Interviewer: What surface does this minibinder cover?

Designer: A stretch of β-strand, with neighbouring helices and loops, on a bacterial DUF4242 domain-containing protein. All structures and binding outcomes here are computed, not measured.

Interviewer: The target sequence is MGEEIKFLSFADARNLVAAIQEEENIHDQDKRILTVYNHDNRELCWFDFEELAEAVGDVPKDQQKEAYQDYVLKHIPDWALDI

The starting binder is RRHRHHPRFMFFLVQLNSGELLWVDAEELGSPEEYLDVAEELWPLVSSSVARVVVSAMYIAFAGNTDDDEAAERLLRRLEERLDAFLARR

Predicted starting complex, target first:
Amino acid sequence: MGEEIKFLSFADARNLVAAIQEEENIHDQDKRILTVYNHDNRELCWFDFEELAEAVGDVPKDQQKEAYQDYVLKHIPDWALDI
Amino acid sequence: RRHRHHPRFMFFLVQLNSGELLWVDAEELGSPEEYLDVAEELWPLVSSSVARVVVSAMYIAFAGNTDDDEAAERLLRRLEERLDAFLARR
Repeated sequence: MGEEIKFLSFADARNLVAAIQEEENIHDQDKRILTVYNHDNRELCWFDFEELAEAVGDVPKDQQKEAYQDYVLKHIPDWALDI
Repeated sequence: RRHRHHPRFMFFLVQLNSGELLWVDAEELGSPEEYLDVAEELWPLVSSSVARVVVSAMYIAFAGNTDDDEAAERLLRRLEERLDAFLARR
């Protein structure tokens, strides 16, 4: 009944991901997303930047890039392997 | 055109030929030449497939920072030409 998303292990995510890139949301150009690409340059998933920032929380400025990267790598859906 | 104040960050989380995972920050690049220079520094460190991901990533970042579509298309062509030359010499 309930929906549950399973995420890739950190190791699998690191191997799968080639780039994480800030882009404009095509449906709302005032908003930004982070789009995740694999090594074949295919989009795996994306995150709303504001929602991501809220989930990561308040971290020192010099730690923000690593915190956002870590969050993204831990939240890639396991169906991304089928892309 | 509208002034952009939204902070940007972009990174490439790529597996180098060494096995090391590299983070690349393109956040402060401005000119097309800077994008090209960073790409050329990365290409010797990665596989050919990842090198093409770098081309796409630099193009997308530059296109998102400019209203000049022709300049973005010129950068893409330059990236592709330089990558092809790099790969031909490898």

Would F11Y/V53S in the binder mature its affinity?

Designer: The start has no reliable pose, so the old contacts are unknown. Predicted affinity erodes. The variant cannot be placed reliably either, so contacts explain nothing.

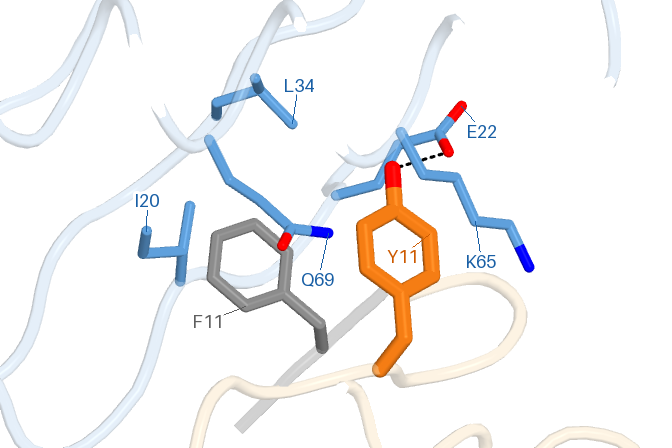
F11Y, with the old side chain gray, the new orange, and target residues including Glu22 and Leu34 blue. Each close-up shows one of several predicted models, with close polar atoms joined by dashes; the text goes by what most predictions agree on, which may be fewer bonds.

Interviewer: What is the expected effect of D25V/V53D?

Designer: It is expected to diminish binding. The pose stays uncertain, and the start remains the working design.

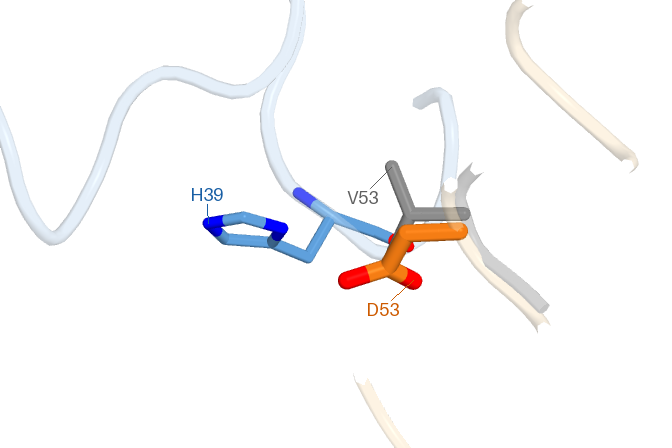
V53D near target His39, with the old binder laid onto the new pose.

Interviewer: Is the binder improved by P7R/L21Y, in a loop and the second strand?

Designer: Greatly, by prediction, and this becomes the working design. Tyr21 hydrogen-bonds to the target's Val17 backbone and rests against Val17, Gln69 and Leu73. Arg7 only grazes target Gln29, though neither substitution is tested alone.

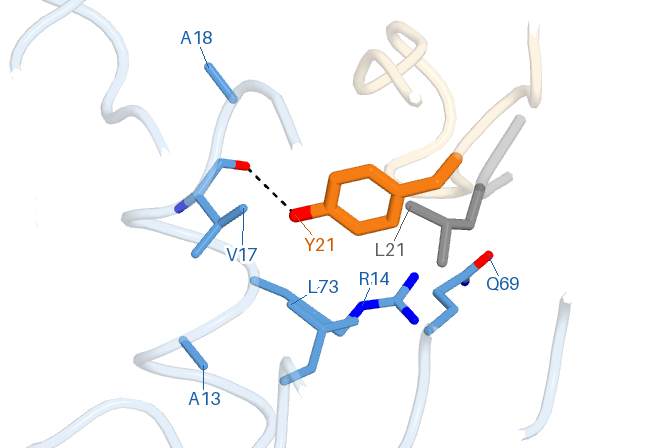
L21Y near target Val17, Gln69 and Leu73, with the old binder laid onto the new pose.

Interviewer: Would F9V/L13W mature affinity?

Designer: Loop residue Phe9 contacts target Glu22, and first-strand Leu13 pairs backbones with target Ile20. Predicted affinity rises, and both substitutions carry forward. Val9 makes little contact, while Trp13 keeps the pairing and adds target Leu34, Lys65 and Tyr68. Its broad ring may fill the space between strand and helix.

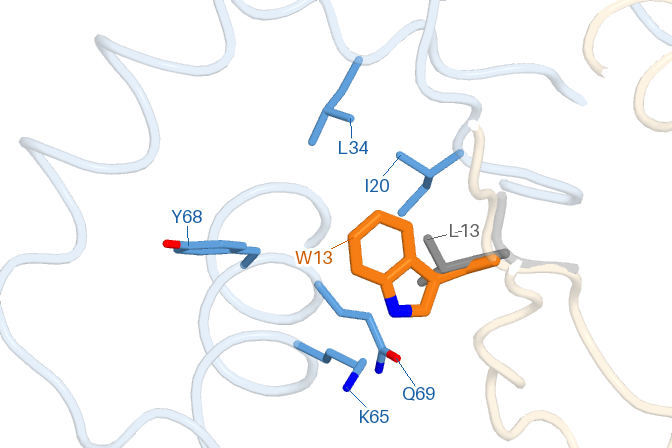
L13W among target Ile20, Leu34, Lys65, Tyr68 and Gln69.

Interviewer: What should M10Y/Q15L do to binding?

Designer: On the first strand, Met10's backbone bonds to target Glu22, while Gln15 hydrogen-bonds to target His39 and the Arg14 backbone. Binding is expected to fall sharply. Tyr10 adds contacts, but nonpolar Leu15 loses those Gln15 bonds, which may outweigh the gain.

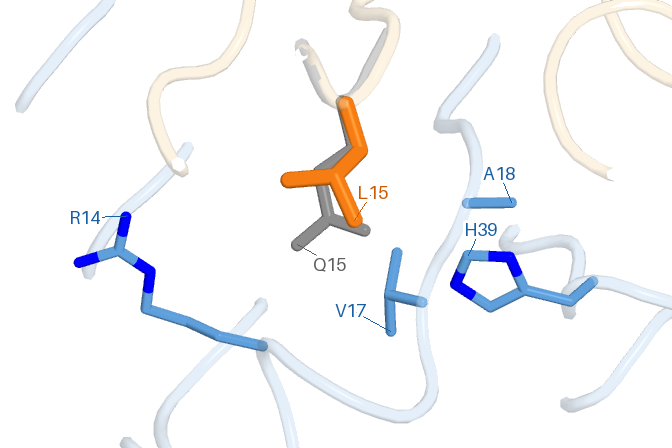
Q15L near target Arg14, Ala18 and His39.

Interviewer: Does F11W/Q15S improve the binder?

Designer: First-strand Phe11 lies against target Glu22, Leu34 and Phe49, and Gln15 bridges target Arg14 and His39. Predicted binding is much worse. Trp11 loses Leu34 and Phe49, and serine seems too short for the bridge.

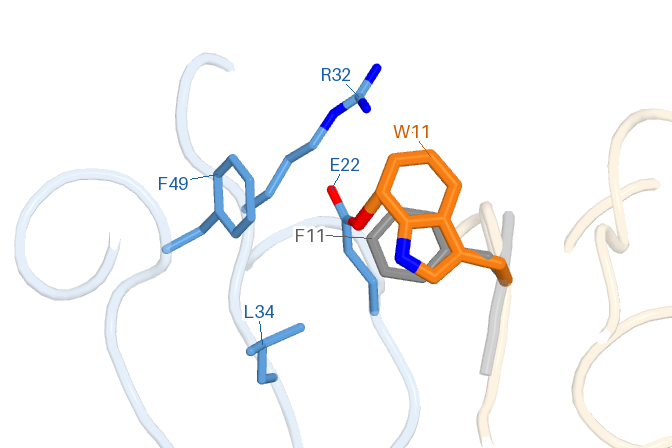
F11W near target Glu22, Leu34 and Phe49.

Interviewer: Would W13I/V53N count as affinity-maturing?

Designer: Trp13 spans the target's strand and helix, and second-helix Val53 touches target Ala18 and Asn41. No, modelled affinity erodes. Asn53 gains hydrogen bonds to target Asn38 and Asn41, but Ile13 retains only target Ile20, probably leaving the ring's space unfilled.

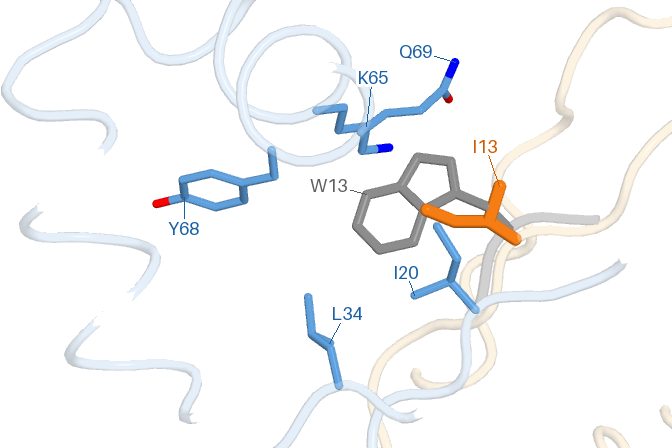
W13I near target Ile20, Lys65 and Tyr68.

Interviewer: What is expected of Y21F/S49D?

Designer: Tyr21 bonds to the target's Arg14 and Val17 backbone, and second-helix Ser49 to target His39. Weaker binding is expected. Phe21 lacks the hydroxyl for those bonds, and Asp49 puts negative charge near target Asp40. Either could hurt.

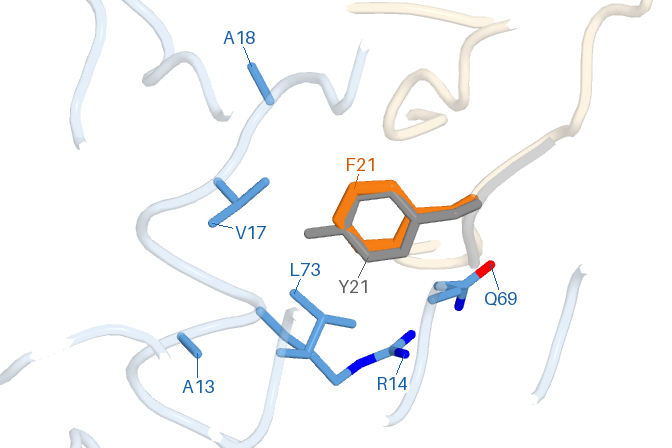
Y21F near target Arg14, Val17 and Leu73.

Interviewer: Is the binder better with F12T/Y21L?

Designer: First-strand Phe12 leans on target Gln21, and Tyr21 has its backbone partners. Predicted binding worsens greatly. Thr12 adds a hydrogen bond to Gln21, but Leu21 loses target Arg14 and Val17, again suggesting that tyrosine's reach and hydroxyl matter.

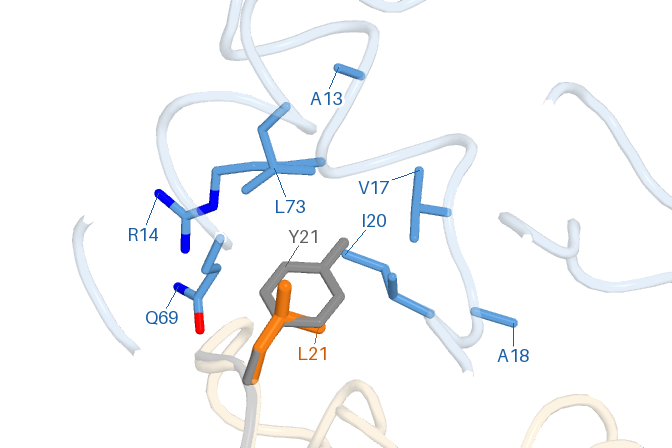
Y21L near target Val17, Gln69 and Leu73.

Interviewer: Would A57L/I60N mature affinity?

Designer: On the second helix, Ala57 grazes target Gln21, and Ile60 contacts target Gln21 and Glu23. Predicted affinity stays about flat, so neither is kept. Leu57 settles against target Ala19, Gln21 and Tyr37 while Asn60 makes little contact, perhaps an even trade.

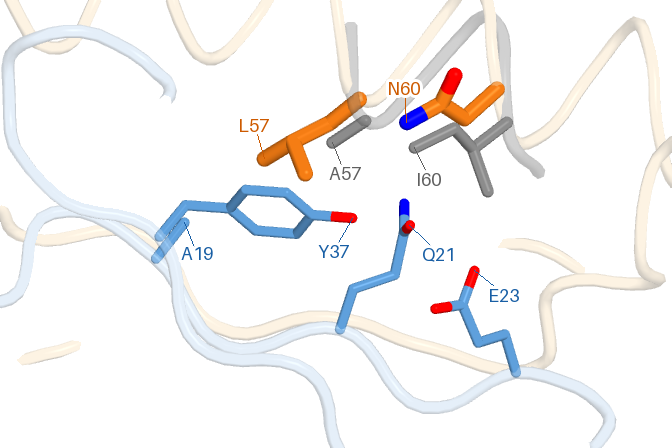
A57L/I60N near target Ala19, Gln21, Glu23 and Tyr37.

Interviewer: How should V53I/S56R affect binding?

Designer: Val53 touches target Ala18 and Asn41, and its helix neighbour Ser56 hydrogen-bonds to that asparagine. Binding is expected to diminish. Arg56 gains a salt bridge to target Glu23, but Ile53 loses Ala18 and binder Ser49 loses target His39. Larger side chains may unseat the helix.

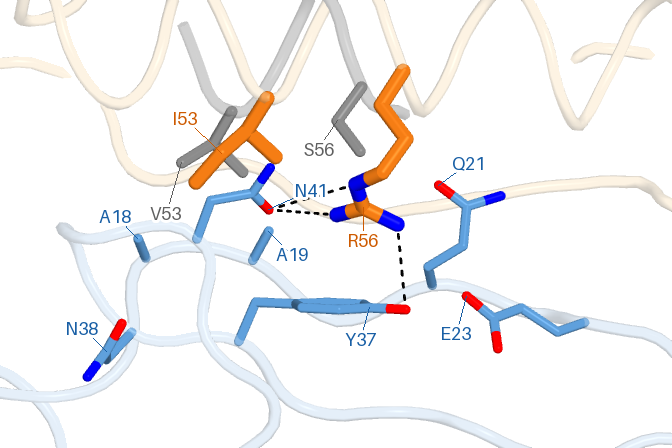
V53I/S56R near target Ala18, Glu23, Tyr37 and Asn41.

Interviewer: Is Q15V/G19S an improvement?

Designer: Gln15 and the backbone of second-strand Gly19 both bond to target Arg14. Modelled binding is far worse. The pose shifts, Val15 keeps only its backbone pairing with target Ala18, and Ser19 scarcely reaches Arg14. Lost polar anchoring is a plausible cause.

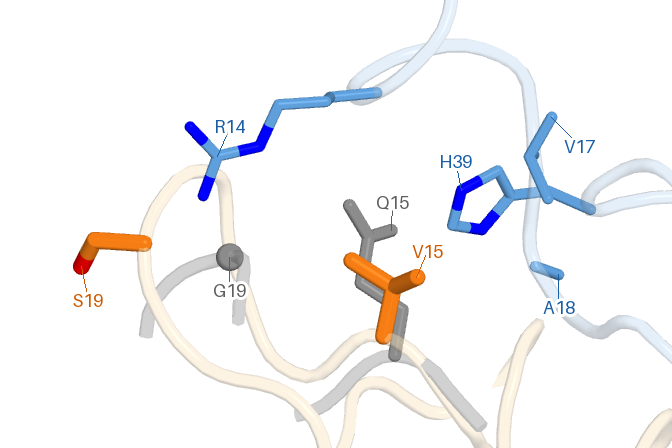
Q15V/G19S near target Arg14, Ala18 and His39.

Interviewer: Does S47G/S49A mature affinity?

Designer: Loop residue Ser47 brushes target His39, to which Ser49 hydrogen-bonds. Computed affinity is about level, and the working design stands. Gly47 has no lasting contact, but Ala49 still touches the histidine, so that hydrogen bond looks dispensable.

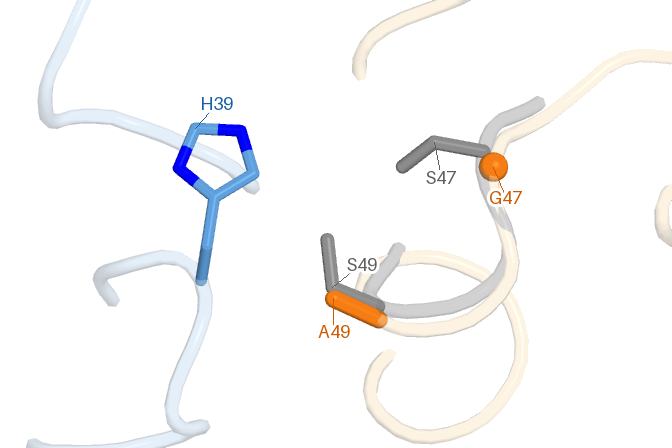
S47G/S49A beside target His39.

Interviewer: What effect is expected from H5Q/V14M?

Designer: Loop residue His5 just reaches target Gln29, and first-strand Val14 skims target Ala18 and Ala19. Expected binding drops steeply. Gln5 makes no stable contact, and Met14 presses on Ala19. Binder Met10 and Phe11 each lose a bond to target Glu22, so added bulk may disturb the strand.

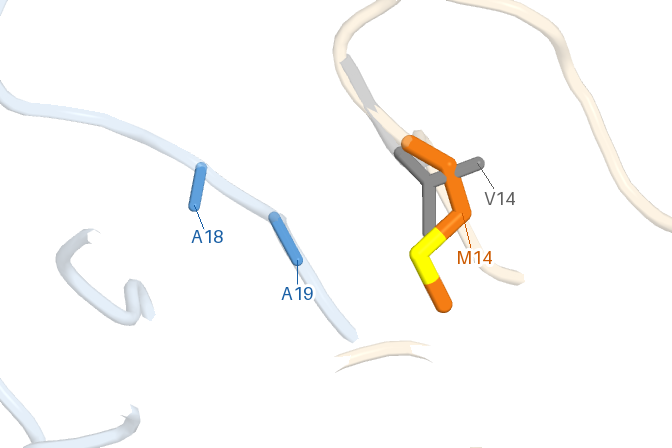
V14M beside target Ala18 and Ala19.

Interviewer: Is the binder improved by R8Y/S49L?

Designer: Loop residue Arg8 grazes target Glu22, and Ser49 bonds to target His39. It appears not; predicted binding worsens. Tyr8 meets target Glu24, and Leu49 touches His39 without bonding. Binder Trp13 loses target Leu34 and Tyr68, which may contribute.

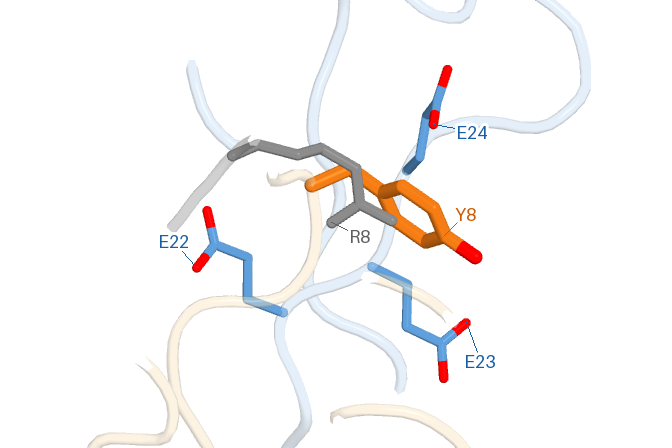
R8Y near target Glu22, Glu23 and Glu24.

Interviewer: Would M10K/Q15V mature affinity?

Designer: Met10 bonds to target Glu22, and Gln15 bridges target Arg14 and His39. No, predicted affinity erodes severely. Lys10 forms a salt bridge with target Glu24 but approaches the target's positive Arg32, and Val15 loses glutamine's bridge. Both may cost something.

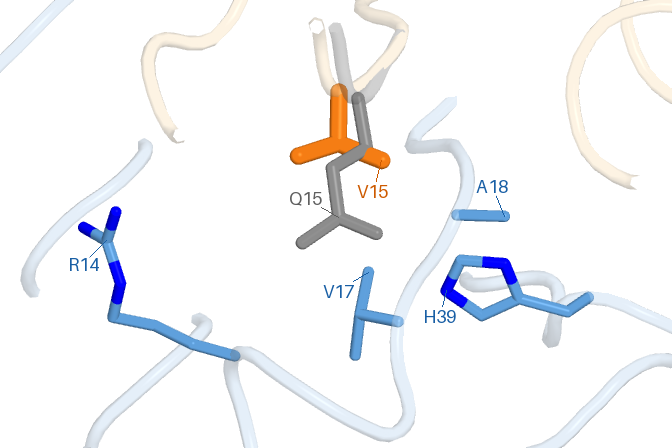
Q15V near target Arg14, Ala18 and His39.

Interviewer: What is the expected effect of R7P/F11G?

Designer: Arg7 now has no lasting contact, while Phe11 lies against target Glu22, Leu34 and Phe49. The pair is expected to enhance binding, and is kept. Pro7 rests on target Glu24 and Ile26, Gly11 keeps only backbone pairing with Glu22, and binder Arg8 now pairs with Glu24. The longer pairing may repay the lost ring, though neither substitution is isolated.

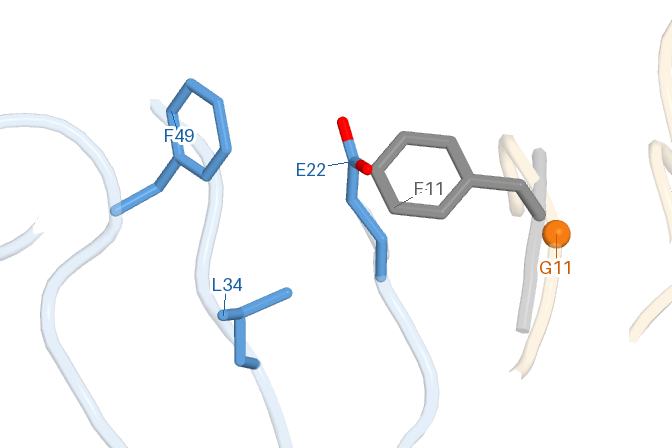
F11G near target Glu22, Leu34 and Phe49.

Interviewer: Which design is best overall?

Designer: The one carrying F9V/F11G/L13W/L21Y, with position 7 back to proline. It has a confident modelled interface and is predicted to bind far better than the start.

Its sequence is RRHRHHPRVMGFWVQLNSGEYLWVDAEELGSPEEYLDVAEELWPLVSSSVARVVVSAMYIAFAGNTDDDEAAERLLRRLEERLDAFLARR

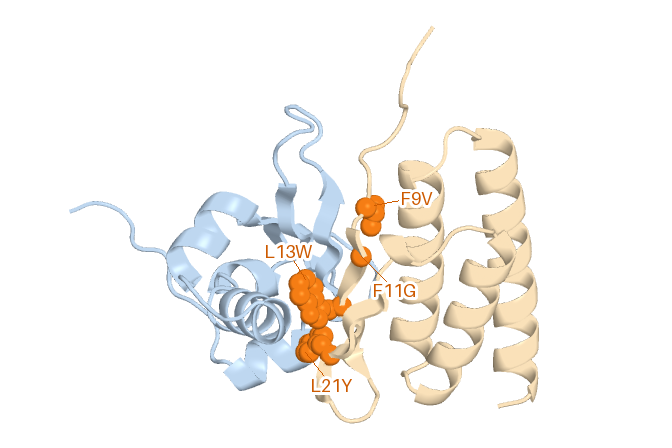
The final complex, with the target pale blue, the binder pale orange and side chains that differ from the start as orange spheres.

Interviewer: What does this target want from a binder?

Designer: The predictions favor backbone pairing along target Ala18, Ile20, Glu22 and Glu24, supplied by binder positions 15, 13, 10–11 and 8. Around it, they favor a broad aromatic at 13 against the target's helix, tyrosine at 21 for both packing and hydrogen bonding, and glutamine at 15 to bridge target Arg14 and His39. Proline at 7 with glycine at 11 suits the far end, and small side chains suit 14, 19, 49, 53 and 56.

Because substitutions come in pairs, these preferences are inferences. The clearest warning is against replacing Gln15, as every such variant is predicted to bind far worse. The predictions also disfavor shrinking Trp13, removing Tyr21's hydroxyl, placing an acid near target Asp40, and trading established hydrogen bonds for new salt bridges.